Client: The site includes the only tryptophan in my target sequence, cell wall protein PhiA from Agaricales.

The target is: MKFTSVSASLALLVSMVSAARVPNADTPTFYLVSSSQTAGSNLLPLRINGGSGGYSTLKGTGPIGQFYFYQGHLVALDPNGSTSTYRPNIGRVLGSTGCSTYGNLGFVQGSSSNKCAKYDGFQIQVDPENGQLGSRLTVDFTGAFYSCGAGEDVVYKVNPNDGPSGCNRIDLWTVPVSPVNP

My starting nanobody is: QVQLQESGGGTVQPGGSLKLSCSAAPEQTVSIIVVGWFRQAPGQEREFVAGIIWSLGFSYYADSVKGRFTISRDNAMNAVYLQMNSVKAEDTAVYYCAALVRFEDWTRVKNYDYWGQGTQVTVSS

This is the structural model for those sequences.
């Protein structure tokens, strides 16, 4: 059978360039997807909740998170479809010398009672000249994300040896959300 | 709607190489998140071979093909390739490309919404 494979949609070579060069410019909606040298933590979507303590995880049955940047801030959509929004929350631990440099990543409405909670400092790094690649999520341009334990709980650490053991280094990448097929 | 077409199948000797292509037909109306390659040998269920996240270019391989097969994309041609090296008799199958248009477990056949017709690969001495 002969098919003309001429792509009539060549005029629709949509560049998936999301963020501008200005730090944290407004974006369309994206998923966050892990990369890791550890196969069990690689190429998994960030779930907004469903992990230990209600924090974010790469596994389980919690809803896959959808996110965007707005006015310099990372925002998560309400998984239940309301217009309410969630902000990131790194649940740092209060110790004798102040707040820890590590904590579980999660998302909350408003503020928590945790005096060490960190709600800001999230950035995406975008190379517009290579707009085919997604953006990597960072916090204060330091530290890294980790997936910890059998549940793949997502933890931010400035120092890799801080906090829980049994963790694998991950990076989190933006992947543009596509329309759902009817 | 997405219509996928595979090409590049054929007969190859053990240890040889073959390159499969997967392209979208004109008038594609949805964005593809993952392109996956699957295969089905006679009497077997369809199984995952390799996949690529289109926007990131990140790929994942079944253990049985890791190190021998490479999946890649060509944005200009709107195509995905499966380079099959060091092929074995066990690689004989019909190979299908498939598209995932929302984020799901992309190693599972049931999660893919669109499928090509398949292309036969036969490894024979």
């Amino acid at each position: 059978m002969k098919f003309t494979s001429v792509s009539a949609s060549l005029a629709l070579l949509v560049s998936m360039v999301s963020a501008a060069r200005v730090p944290n410019a407004d974006t369309p909606t994206f998923y966050l997807v892990s990369s890791s040298q550890t196969a069990g933590s690689n190429l998994l979507p960030l779930r907004i909740n469903g992990g230990s303590g209600g924090y974010s995880t790469l596994k389980g049955t919690g809803p896959i998170g959808q996110f965007y940047f707005y006015q310099g801030h990372l925002v998560a959509l309400d998984p239940n479809g309301s217009t309410s929004t969630y902000r990131p929350n790194i649940g740092r631990v209060l110790g004798s010398t102040g707040c820890s440099t590590y904590g579980n990543l999660g998302f909350v409405q408003g503020s928590s009672s945790n005096k060490c909670a960190k709600y800001d400092g999230f950035q995406i790094q975008v190379d517009p000249e290579n707009g085919q690649l997604g953006s990597r999520l960072t916090v204060d341009f330091t530290g890294a994300f980790y997936s910890c334990g059998a549940g793949e709980d997502v933890v931010y650490k400035v120092n890799p040896n801080d906090g829980p053991s049994g963790c694998n280094r991950i990076d989190l990448w933006t992947v543009p959300v596509s329309p759902v097929n009817p | 709607q997405v219509q996928l077409q595979e090409s590049g199948g054929g007969t190859v000797q053990p240890g040889g190489s073959l390159k499969l292509s997967c392209s979208a037909a004109p008038e594609q109306t949805v964005s593809i998140i993952v392109v996956g390659w699957f295969r089905q040998a006679p009497g077997q269920e369809r199984e995952f071979v390799a996949g690529i996240i289109w926007s990131l270019g990140f790929s994942y391989y079944a253990d049985s093909v890791k190190g021998r097969f490479t999946i890649s994309r060509d944005n200009a041609m709107n195509a995905v390739y499966l380079q099959m090296n060091s092929v074995k008799a066990e690689d004989t199958a019909v190979y299908y490309c498939a598209a995932l248009v929302r984020f799901e477990d992309w190693t599972r056949v049931k999660n893919y919404d669109y499928w090509g017709q398949g292309t036969q690969v036969t490894v024979s001495s």

Consultant: That is target Trp173, on a strand alongside Val175. Every complex here is a computed model, and every binding outcome is a prediction rather than a measurement. Numbering is sequential along each chain, with no antibody scheme. Mutations are always in the binder, and each trial is compared with the reference, the best design so far.

Client: Tyr60 in CDR2 only grazes target Leu43. What does Tyr60→Ala do?

Consultant: It is computed to be favorable and enters the reference. Alanine also grazes Leu43, so contacts don't explain the gain; the ring may be unhelpful bulk.

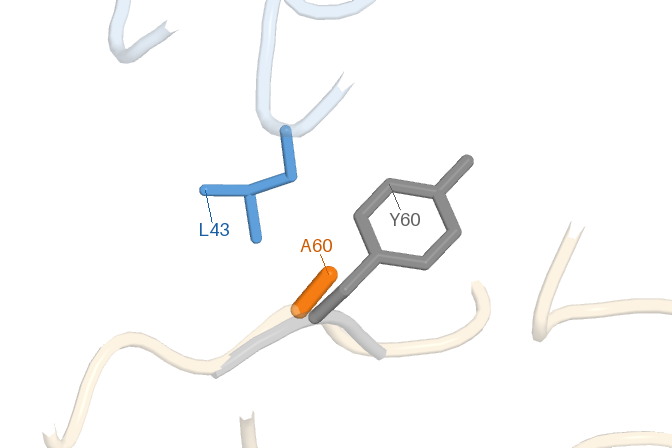
Tyr60→Ala near target Leu43, with the old side chain gray, the new one orange and target residues blue. Each close-up shows one of several predicted models, with close polar atoms joined by dashes; the text goes by what most predictions agree on, which may be fewer bonds.

Client: What about Ile53→Met/Phe103→Met? Ile53 in CDR2 rests on target Val175, and Phe103 in CDR3 on target Tyr31, Val33 and Pro45.

Consultant: The pair is computed to be strongly unfavorable. No reliable binding pose emerges, and neither mutation can be blamed alone.

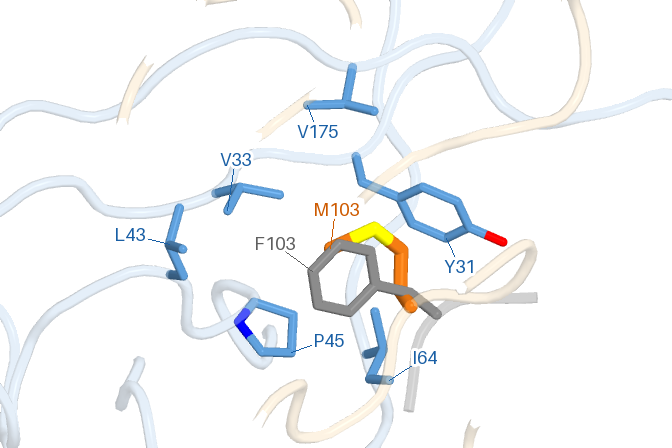
Phe103→Met with target Tyr31, Val33 and Pro45.

Client: Leu56 in CDR2 lies against target Gly134, Trp173 and Val175. How does Leu56→Ala fare?

Consultant: It is computed to be very unfavorable, leaving the binder's placement uncertain. A methyl group probably cannot cover that hydrophobic patch.

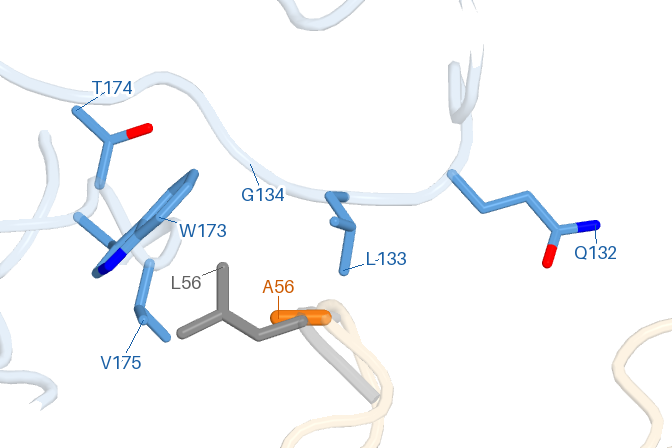
Leu56→Ala laid onto the reference pose, with target Gly134, Trp173 and Val175.

Client: And Phe58→Leu? That CDR2 ring contacts target Ser35, Leu43 and Trp173.

Consultant: This is computed to be strongly unfavorable. Leucine keeps Leu43 but loses Ser35 and Trp173, suggesting that the ring's reach and flat face matter beyond hydrophobicity.

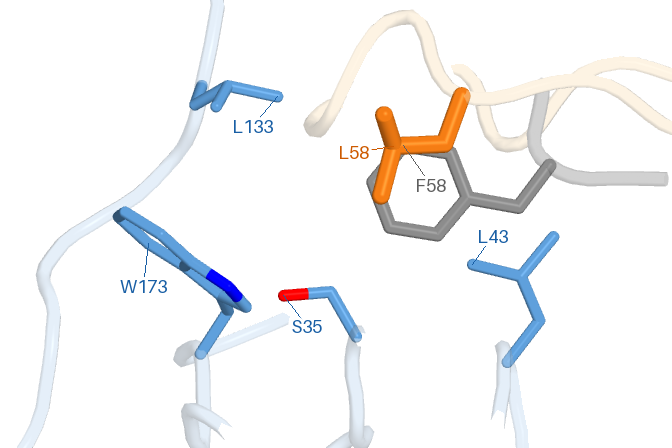
Phe58→Leu with target Ser35, Leu43 and Trp173.

Client: Ser31 in CDR1 sits against target Ser178 and makes a backbone hydrogen bond to it. What of Ser31→Gln?

Consultant: It is computed to be about neutral, so serine stays. Glutamine preserves both interactions, plausibly because a backbone bond depends little on the side chain.

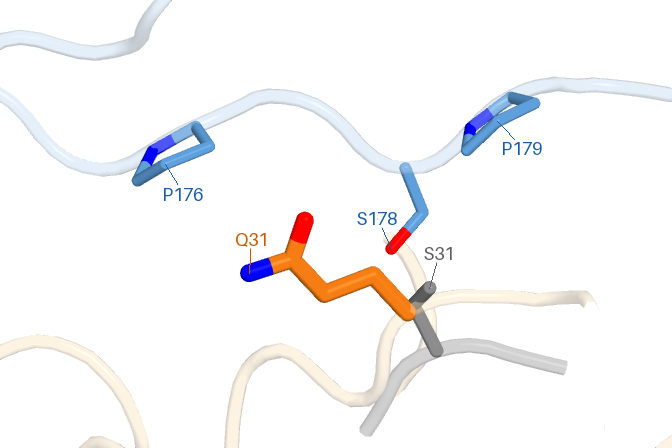
Ser31→Gln with target Pro176, Ser178 and Pro179.

Client: Gly57 in CDR2 has no consistent target contact. What happens with Gly57→Leu?

Consultant: The mutation is computed to be sharply unfavorable, despite a new contact with target Leu133. The loop may need a backbone shape that glycine adopts more easily.

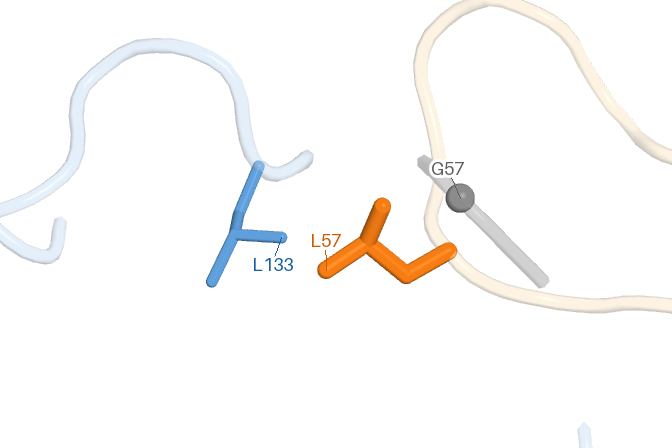
Gly57→Leu with target Leu133.

Client: How about Ala60→Trp, where alanine just brushes target Leu43?

Consultant: That is computed to be very unfavorable, although tryptophan makes fuller contact with Leu43. Alanine beats both aromatics, so this position seems to prefer a small residue.

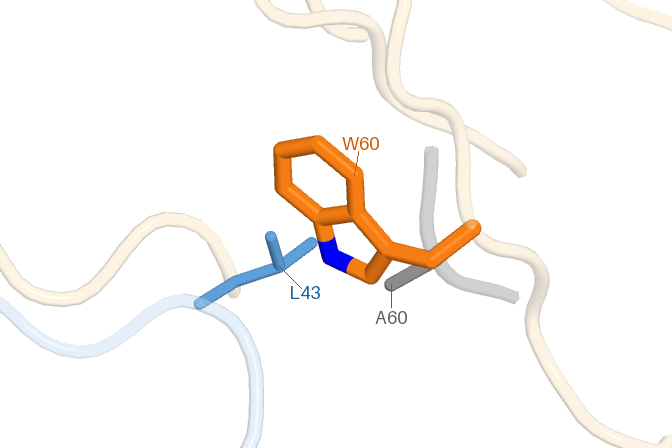
Ala60→Trp with target Leu43.

Client: And Phe58→Trp, at the ring spanning target Ser35, Leu43 and Trp173?

Consultant: It is computed to be strongly unfavorable, with no dependable pose. Taken with leucine, this suggests a space fitted to phenylalanine, where an indole is too large.

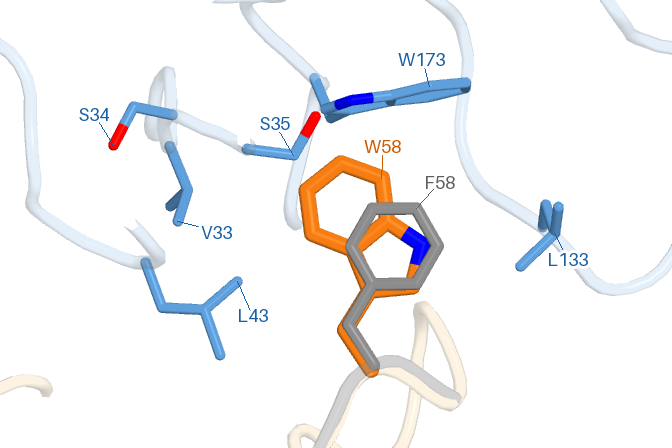
Phe58→Trp laid onto the reference pose, with target Ser35, Leu43 and Trp173.

Client: What does Ile53→Ala/Ser59→Tyr do in CDR2? Ile53 meets target Val175, while Ser59 skims target Leu43.

Consultant: Together they are computed to be highly unfavorable, and the modelled complex is uncertain. Lost packing at 53 or added bulk at 59 could be responsible.

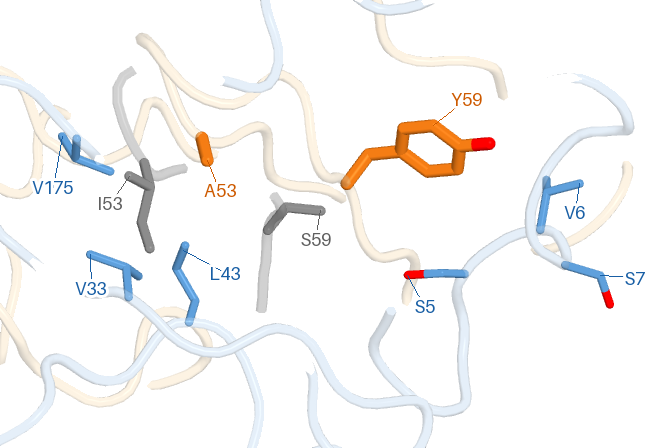
Ile53→Ala/Ser59→Tyr with target Val33, Leu43 and Val175.

Client: And Ile53→Met/Ser55→Phe? Besides Ile53 on target Val175, this changes a CDR2 serine lightly touching target Gln132, Leu133, Val175 and Pro176.

Consultant: The combination is computed to be strongly unfavorable and yields no trustworthy pose. Each pair replacing Ile53 fares badly, hinting that its branched shape matters, but none isolates it.

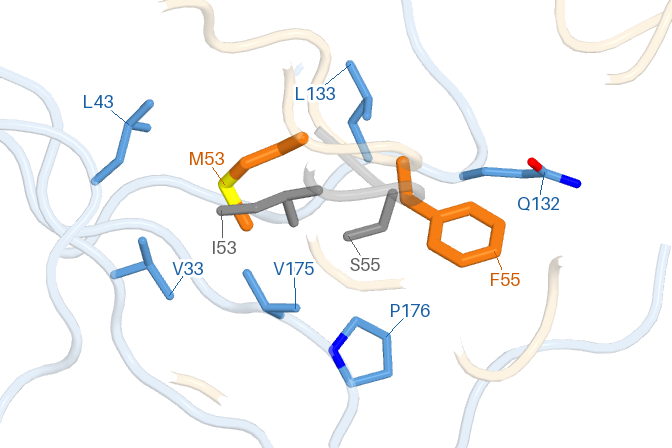
Ile53→Met/Ser55→Phe with target Gln132, Leu133, Val175 and Pro176.

Client: What about Ser55→Glu alone, starting from those same light contacts?

Consultant: It is computed to be very unfavorable, with no clear placement of the binder. Glutamate may be too large here, or its charge costly to shield from water.

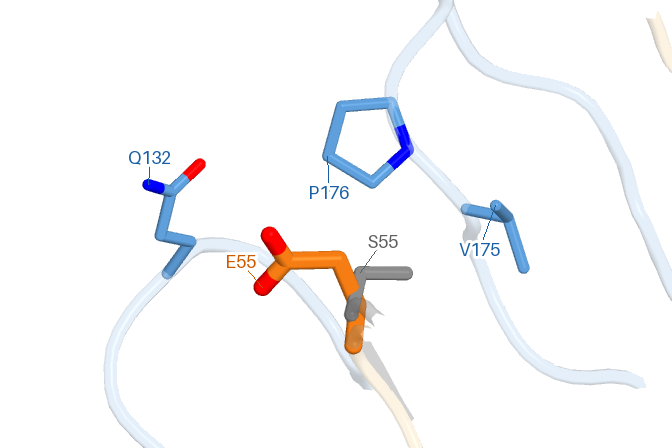
Ser55→Glu with target Gln132, Val175 and Pro176.

Client: Trp106 in CDR3 leans on target Leu43 and hydrogen-bonds to its backbone. How does Trp106→Gly do?

Consultant: Removing that side chain is computed to be highly unfavorable. No convincing pose remains, perhaps because glycine uncovers Leu43 and loosens the binder's loop.

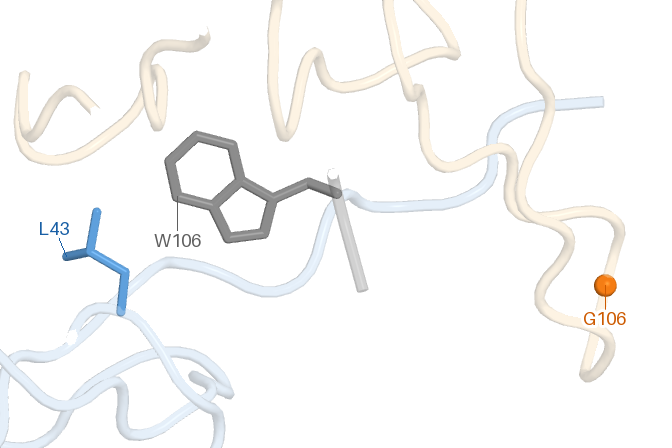
Trp106→Gly laid onto the reference pose, with target Leu43.

Client: And Phe103→Met/Trp106→Tyr? The old rings cover target Tyr31, Val33 and Pro45, and target Leu43, respectively.

Consultant: This pair is computed to be favorable, and both join Ala60 in the reference. Met103 keeps the same partners, while Tyr106 stays against Leu43 without the hydrogen bond. A flexible chain and a smaller ring may settle better, though the credit cannot be divided.

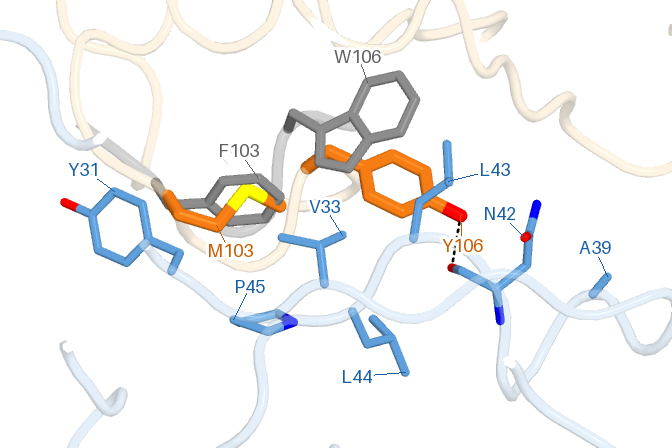
Phe103→Met/Trp106→Tyr with target Tyr31, Val33, Leu43 and Pro45.

Client: Met103 now lies on target Tyr31, Val33 and Pro45, and its neighbor Glu104 on target Ile64. What of Met103→Phe/Glu104→Gly?

Consultant: It is computed to be strongly unfavorable. Phenylalanine retains the contacts at 103, but glycine hardly reaches Ile64. The cost could come from that loss, a floppier loop or the returning ring.

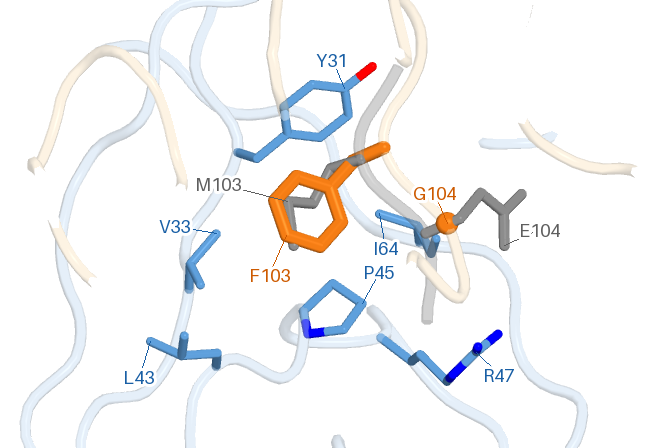
Met103→Phe/Glu104→Gly with target Tyr31, Val33, Pro45 and Ile64.

Client: How about Tyr106→Phe, at the ring against target Leu43?

Consultant: Dropping the hydroxyl is computed to be favorable, and Phe106 is carried forward. It still contacts Leu43, while binder Glu104 gains a salt bridge with target Arg47 and binder Asp105 settles against target Leu44. A fully nonpolar ring probably suits the leucine and lets CDR3 seat better.

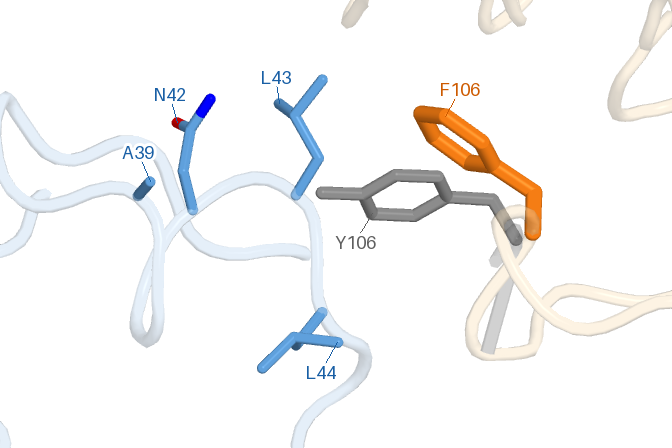
Tyr106→Phe with target Ala39, Asn42, Leu43 and Leu44.

Client: And Leu56→Ile, where leucine covers target Gly134, Trp173 and Val175?

Consultant: The swap is computed to be roughly neutral, so leucine stays. Isoleucine keeps Gly134 and Val175 but loses Trp173. Binder Ile53 also loses a contact it has with target Leu43 in the reference, and binder Phe58 loses target Ser35. Given the alanine result, hydrophobic volume seems to matter more here than any particular contact.

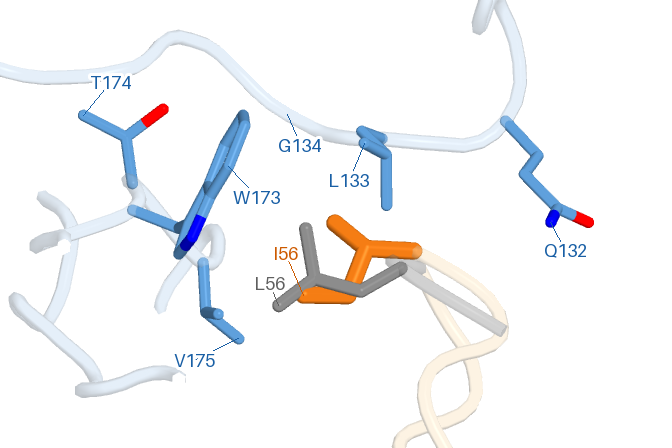
Leu56→Ile with target Gly134, Trp173 and Val175.

Client: Ile32 in CDR1 makes no lasting contact with the target. What does Ile32→Asn do?

Consultant: It is computed to be unfavorable. Asparagine brushes target Pro179, which doesn't explain the decline; isoleucine may help support the binder's own loop.

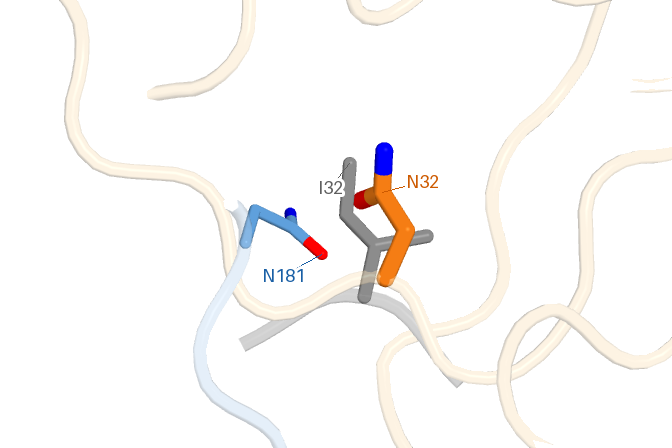
Ile32→Asn with target Asn181.

Client: Which design comes out best overall?

Consultant: The one carrying Tyr60→Ala/Phe103→Met/Trp106→Phe. It is computed to be far more favorable than the start, and its interface is modelled with confidence.

Its sequence is: QVQLQESGGGTVQPGGSLKLSCSAAPEQTVSIIVVGWFRQAPGQEREFVAGIIWSLGFSAYADSVKGRFTISRDNAMNAVYLQMNSVKAEDTAVYYCAALVRMEDFTRVKNYDYWGQGTQVTVSS

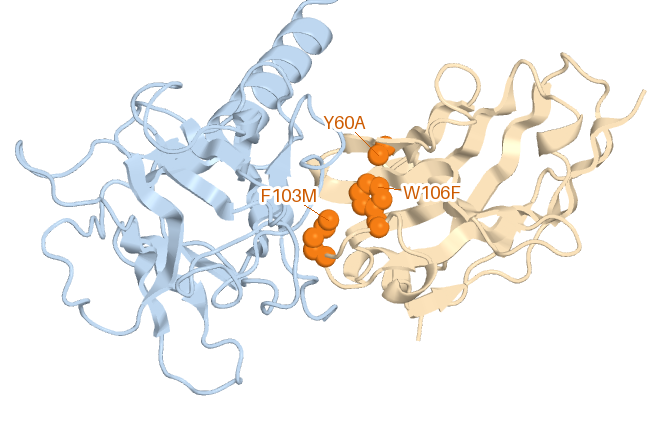
The whole final complex, with the target pale blue, the binder pale orange and side chains that differ from the start as orange spheres.

Client: So what does this target want from a binder?

Consultant: The predictions favor closely fitted hydrophobic side chains in CDR2 and CDR3. In CDR2, that means Ile53 against target Leu43 and Val175, leucine or isoleucine at 56 over target Gly134 and Val175, and Phe58 spanning target Ser35, Leu43 and Trp173. Around them, small residues are preferred: Ser55, Gly57 and Ala60.

In CDR3, they favor Phe106 on target Leu43, where a nonpolar ring serves without a hydrogen bond. The best design also has Met103 over target Tyr31, Val33 and Pro45, and Glu104 reaching target Arg47 and Ile64, though neither position is varied alone.

They advise against stripping the side chains at binder positions 56 and 106, resizing Phe58, making Ile32 polar, or adding bulk at 55, 57 or 60, even where it brings extra contact.